A nanobody against a bacterial death-on-curing toxin

The surface this nanobody covers is made of two helical stretches and the loop that leads into the second. It belongs to a bacterial type II toxin-antitoxin system death-on-curing family toxin, and it mixes acidic side chains with glycine, alanine, proline and larger aliphatic residues.

Target sequence: MKEPRWVPDQAVIAIHDELIAEHEGDSGLRDPGLLAASLARPKNVFTYTDNATLCDLAAAYAFGLAKNHAFVDGNKRIALAVIDVFLPSTARRLTPNSWNRC

Starting nanobody: QVQLQESGGGLVQAGGSLRLSCAASGNIFNIFIMGWYRQAPGKEREFVAGITITKTYYADSVKGRFTISRDNAKNTVYLQMNSLKPEDTAVYYCAAFLSGGPDPYWGQGTQVTVSS

Numbering is sequential along each chain and follows no antibody scheme. On the target, the first helix presents Asp9, Gln10, Ile13 and Asp17, the loop contributes Asp26 through Asp31, and the second helical stretch includes Pro32, Gly33, Leu35, Ala36, Ala37, Leu39 and Ala40. All structures and binding effects here are computed, not measured, and may be mistaken. Each mutant is compared with the template, the best design so far, which at first is the starting nanobody.

Y57I, in CDR2, scores far below the template. The binder's Tyr57 lies against Gly28 and Leu29 of the target loop, and with isoleucine there the nanobody has no reliable predicted placement. Glycine leaves the backbone exposed for a flat ring to rest on, and a shorter, branched side chain is probably a poor match for that surface.

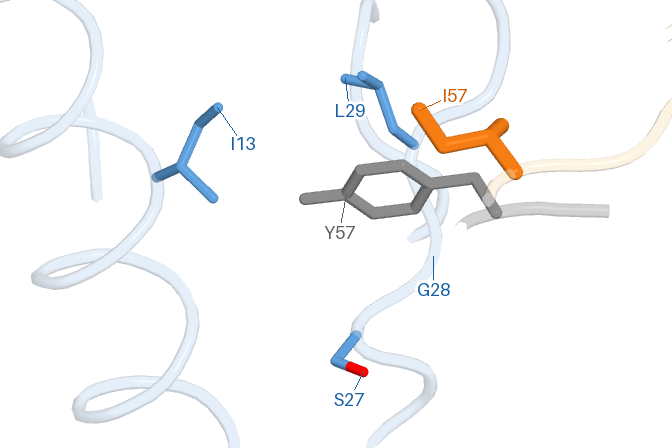
Y57I is shown with the old side chain in gray, the new one in orange, and target residues Ile13, Ser27, Gly28 and Leu29 in blue. These views use one predicted model apiece and draw its polar contacts as dashes; the text goes by what most predictions agree on, which may be fewer bonds.

For F32D, in CDR1, the predicted effect is strongly negative. The binder's Phe32 spans both target helices, touching Asp9, Gln10, Ile13, Leu35 and Leu39. The mutant yields no trustworthy complex. Aspartate gives up a broad nonpolar surface and would bring a negative charge near the target's Asp9, and either could account for the loss.

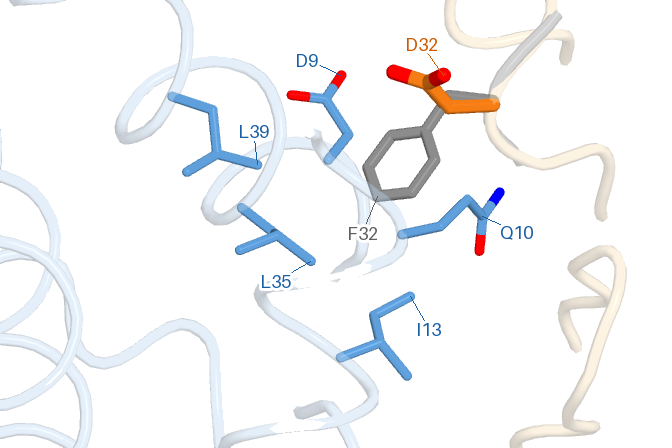
F32D is overlaid on the template's pose beside target Asp9, Gln10, Ile13, Leu35 and Leu39.

I53M, in CDR2, scores about level with the template and is not kept. The binder's Ile53 rests against the target's Gln10, whereas methionine only grazes it. Loosening this contact has no evident cost, which suggests that it contributes little.

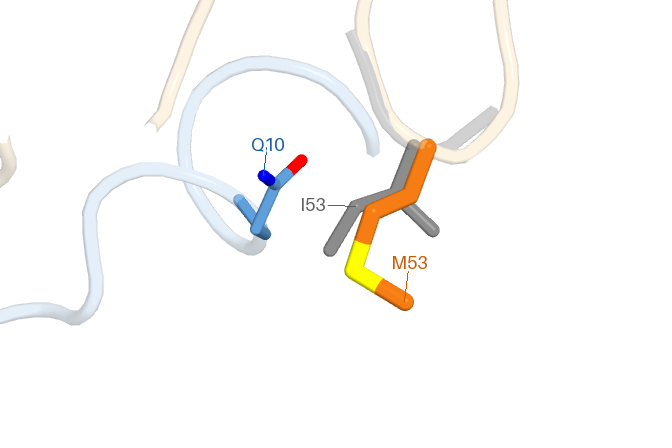
I53M is shown next to target Gln10.

Y57P underperforms in silico by a wide margin. The tyrosine ring that covers target Gly28 and Leu29 is gone, and the binding mode becomes uncertain. Proline also restricts the backbone and removes an amide hydrogen, though the isoleucine result suggests that losing the ring may be enough.

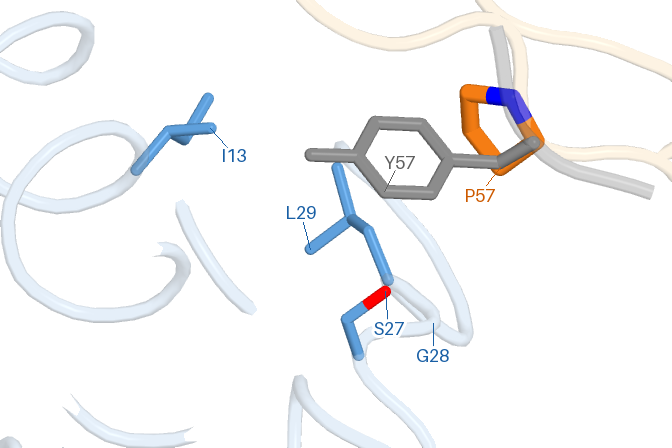
Y57P appears with target Ile13, Ser27, Gly28 and Leu29.

In CDR3, S99G scores below the template. The binder's Ser99 forms a hydrogen bond with target Asp9, while glycine, lacking the hydroxyl, only brushes Asp9 and Lys43. Further along the loop, the binder's Pro102 loses contact with target Ala40. The serine may therefore help to position CDR3 as well as supplying a polar contact.

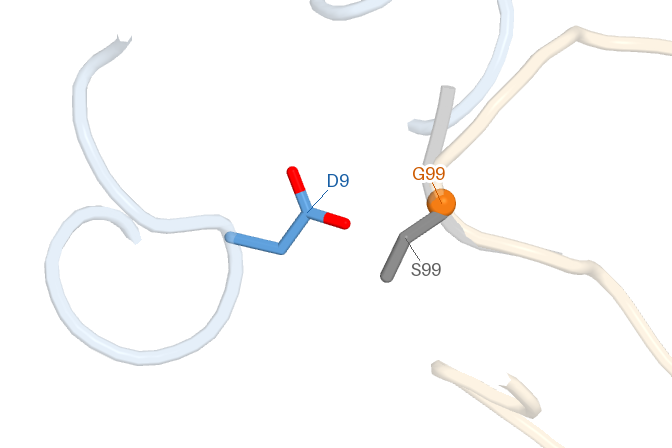
S99G is shown beside target Asp9.

F32P scores far below the template. Where the binder's phenylalanine reaches target Ile13, Leu35 and Leu39, the proline mutant gives no dependable arrangement to examine. Proline is uncharged, so the repulsion suggested for aspartate cannot be the whole story at this position. What the two substitutions share is the loss of a large aromatic side chain.

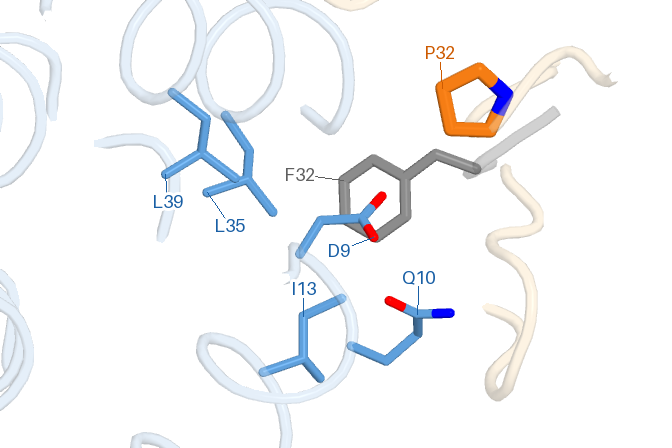
F32P is drawn among target Asp9, Gln10, Ile13, Leu35 and Leu39.

The predicted effect of K55I, in CDR2, is large and negative. The binder's Lys55 lies against target Asp17, forms a salt bridge with it and donates a hydrogen bond to Ser27. An isoleucine side chain can make neither polar interaction, and the mutant cannot be placed with confidence. The lysine appears to tie CDR2 to the first helix and the loop at once.

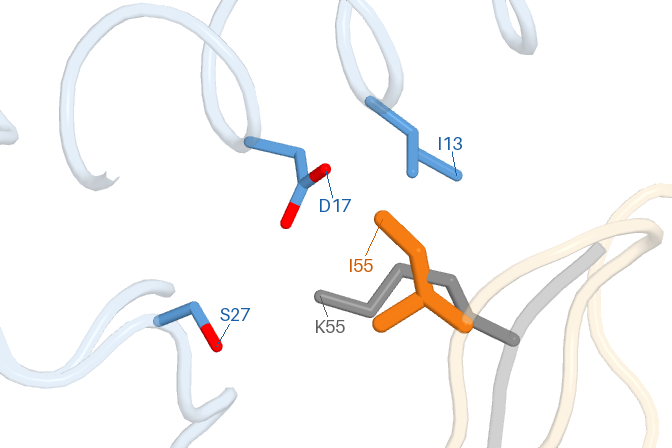
K55I is shown with target Ile13, Asp17 and Ser27.

Y57F underperforms the template in silico. Phenylalanine still covers target Gly28 and Leu29, but contacts shift elsewhere. The binder's Phe47 gains target Arg30, and the backbone of its Gly100 gains a hydrogen bond to Asp9. Meanwhile binder Phe32, Ile53 and Pro102 lose their packing against target Leu39, Gln10 and Ala37, respectively. The ring seems sufficient to preserve the binding mode. Tyrosine's hydroxyl has no identified hydrogen-bond partner on the target, so its advantage is not directly explained.

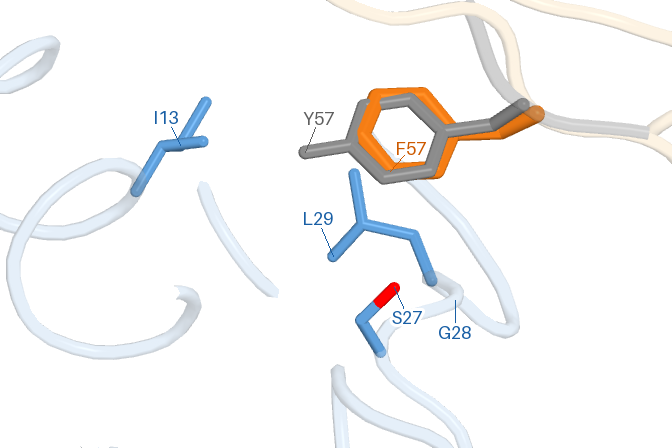
Y57F appears beside target Ile13, Ser27, Gly28 and Leu29.

With K55Y, the mutant scores far below the template. Tyrosine settles along the target's first helix, against Ile13, Ala14 and Asp17, but the lysine's salt bridge to Asp17 and hydrogen bond to Ser27 are gone. Taken with K55I, this suggests that added packing cannot replace a charged hydrogen-bond donor here.

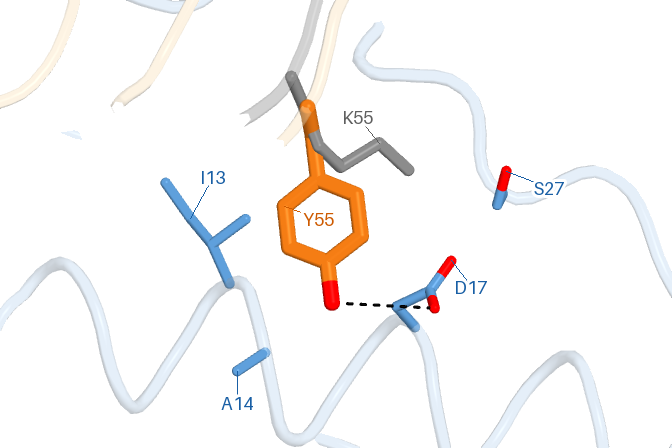
K55Y is drawn with target Ile13, Ala14, Asp17 and Ser27.

S99K has a strongly negative predicted effect. Lysine might seem a natural partner for target Asp9, to which the binder's serine is hydrogen bonded, yet no convincing complex emerges. One possibility is that the long side chain does not fit where a short hydroxyl does. With glycine also behind, the position appears to prefer a small polar group.

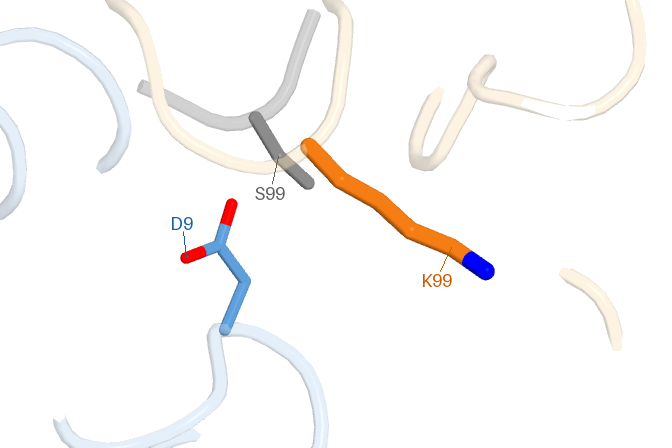
S99K is shown next to target Asp9.

Y57W scores below the template. Tryptophan keeps the contacts with target Gly28 and Leu29 and extends to Ile13, while the binder's Phe47 picks up target Arg30. However, binder Ile53 loses its packing against target Gln10, and the salt bridge from framework Lys63 to target Asp26 breaks. An aromatic ring again preserves the binding mode, but the larger one may displace its neighbours.

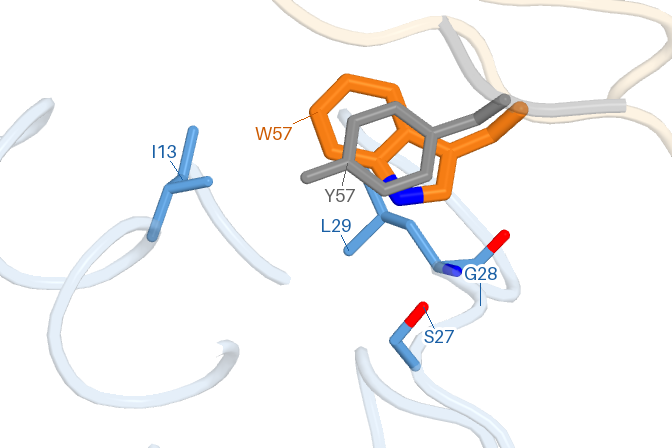
Y57W appears with target Ile13, Ser27, Gly28 and Leu29.

Y57R underperforms heavily in silico. With arginine replacing the ring over target Gly28 and Leu29, the nanobody's position is unresolved. The loop does carry an acidic residue, target Asp26, but a flexible positive side chain is apparently no substitute for an aromatic face.

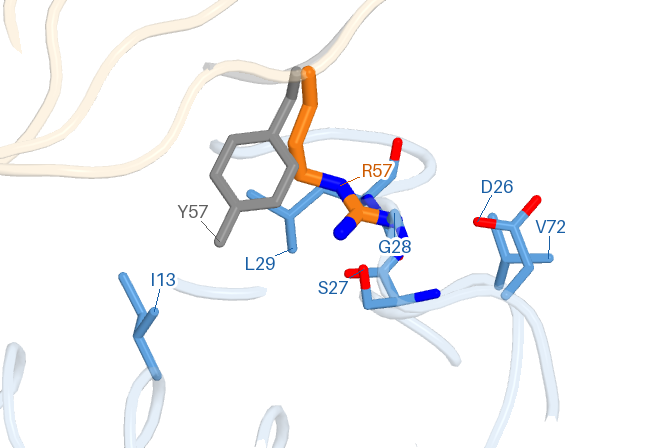
Y57R is overlaid on the template's pose with target Ile13, Asp26, Ser27, Gly28, Leu29 and Val72.

For F32Q, the predicted effect is sharply negative. Glutamine is neutral and longer than aspartate, yet it too leaves no credible model of the complex. The binder's Phe32 sits among target Ile13, Leu35 and Leu39, and the results with charged, cyclic and polar replacements all point to a need for hydrophobic bulk between the helices.

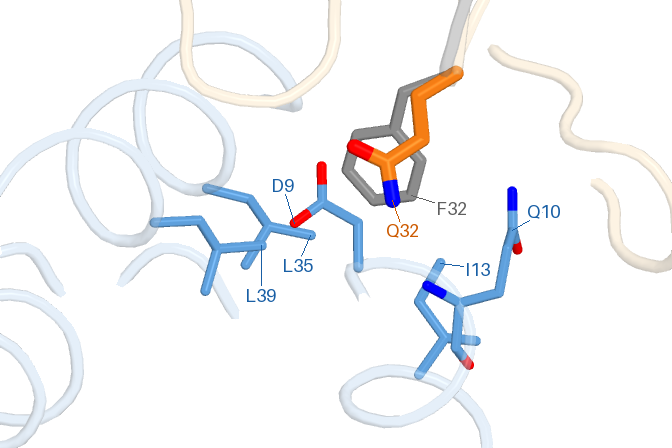
F32Q is overlaid on the template's pose among target Asp9, Gln10, Ile13, Leu35 and Leu39.

F97K, in CDR3, scores far below the template. The binder's Phe97 lies across target Pro32, Gly33 and Ala36, and the lysine mutant has no well-defined placement. These small residues form a shallow nonpolar patch that probably suits a ring and offers little to compensate a buried charge.

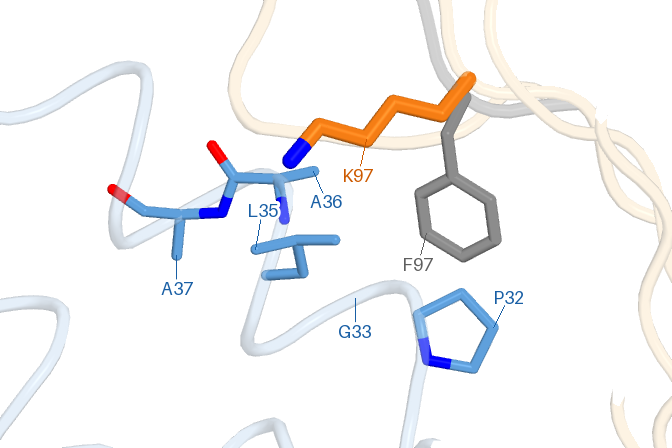
F97K is overlaid on the template's pose beside target Pro32, Gly33, Leu35, Ala36 and Ala37.

T52A, in CDR2, outperforms the template in silico. The binder's Thr52 presses against target Ile13, whereas alanine only skims Ile13 and Gln10. Nearby, binder Lys55 gains packing against target Ser27. Trimming the branched side chain may let CDR2 settle more comfortably against the target. The T52A mutant becomes the template.

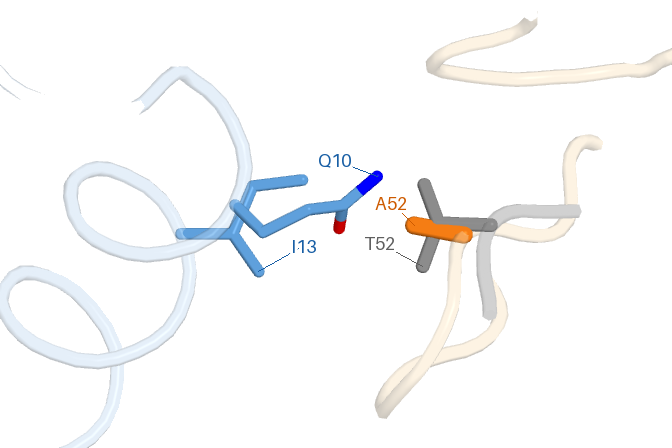
T52A is shown with target Gln10 and Ile13.

I33L, in CDR1, has a negative predicted effect. In the current template, the binder's Ile33 touches both Ile13 and Pro32 of the target. Leucine keeps only Pro32, and the neighbouring binder Phe32 loses target Leu35 and Leu39. The two side chains are isomers, so the difference probably lies in shape, with isoleucine branching closer to the backbone. Ile33 stays.

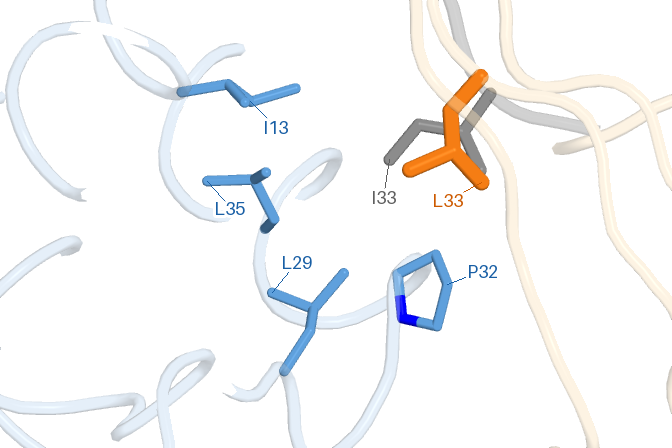
I33L is drawn among target Ile13, Leu29, Pro32 and Leu35.

G101L, in CDR3, scores above the template. Like the glycine before it, leucine makes only glancing contact with target Ala36 and Ala40. The visible change is at the binder's Phe32, which gains target Ala36 and gives up packing against Gln10, Leu35 and Leu39. These contacts do not explain the improvement, especially as the same two leucine contacts disappear with I33L. The substitution is kept, making the template T52A+G101L.

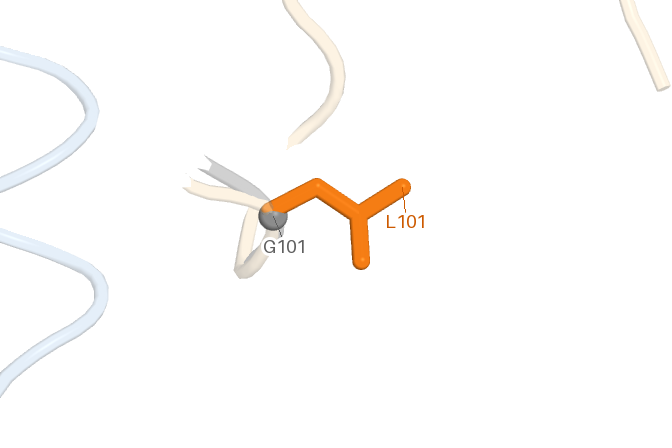
G101L is shown alone, with no target residue close enough to be drawn.

The predicted effect of I53P is roughly neutral, and the template is unchanged. Proline rests against target Gln10 as isoleucine does, and the binder's Lys55 gains contact with target Ile13. Together with I53M, this suggests that the position tolerates quite different nonpolar shapes.

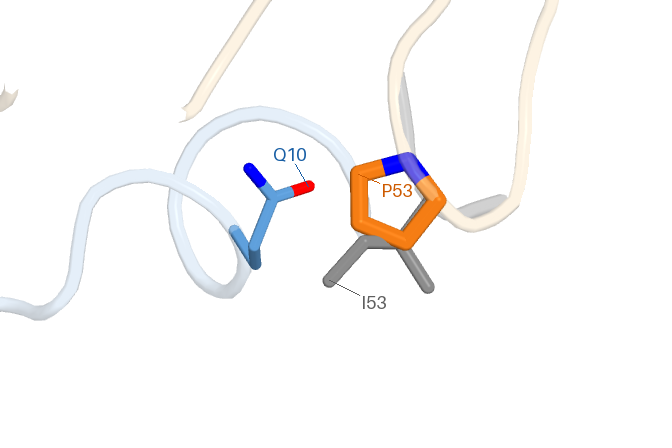
I53P appears next to target Gln10.

Y57P, now made on T52A+G101L, again scores far below the template. Without the tyrosine over target Gly28 and Leu29, no reliable complex is predicted. The two retained substitutions apparently do not relieve the dependence on this ring.

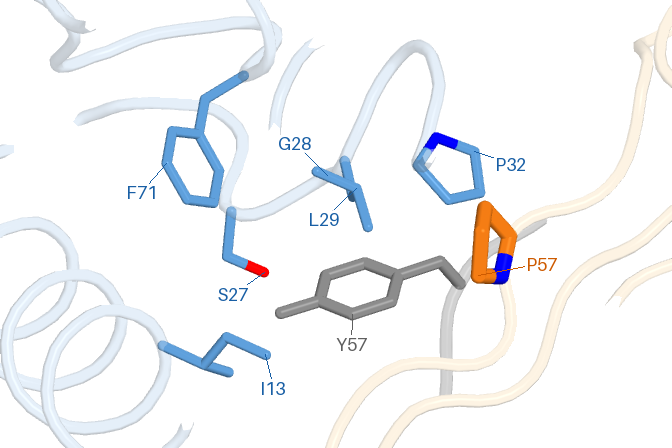
Y57P is shown with target Ile13, Ser27, Gly28, Leu29, Pro32 and Phe71.

The best design overall is T52A+G101L, which scores far above the starting nanobody and has a confidently predicted interface.

Final nanobody: QVQLQESGGGLVQAGGSLRLSCAASGNIFNIFIMGWYRQAPGKEREFVAGIAITKTYYADSVKGRFTISRDNAKNTVYLQMNSLKPEDTAVYYCAAFLSGLPDPYWGQGTQVTVSS

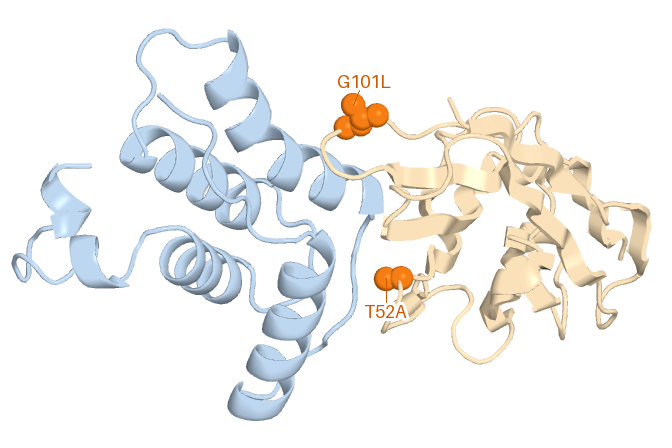
The whole final complex shows the target in pale blue and the binder in pale orange, with the T52A and G101L side chains as orange spheres.

Against this target, the predictions favor three aromatic anchors on the binder. Phe32 bridges the helices, in the final model lying against target Asp9, Ile13 and Ala36 with a backbone hydrogen bond to Gln10. Tyr57 covers target Gly28 and Leu29, where tyrosine does best, other aromatics do worse and the nonaromatic replacements do far worse. Phe97 covers target Pro32, Gly33 and Ala36, although lysine is the only alternative tested there. Beside these anchors, binder position 33 prefers isoleucine to leucine for reaching both Ile13 and Pro32 of the target.

The favored polar contacts engage the target's aspartates: binder Lys55 pairs with Asp17 while bonding to Ser27, and the small hydroxyl of binder Ser99 meets Asp9. The model also has framework Tyr37 and Lys63 engaging target Asp31 and Asp26, respectively, with binder Phe47 and Pro102 adding packing, but their importance is untested. So is the possible repulsion between binder Asp60 and target Asp26.

The room for change lies at binder positions with light contacts. The predictions prefer alanine to threonine at 52 and leucine to glycine at 101, and they accept methionine or proline at 53. They argue against replacing the aromatic anchors with charged, polar or smaller side chains, against trading the Lys55 salt bridge for packing, and against putting a long lysine at 99 merely because an acidic residue is nearby.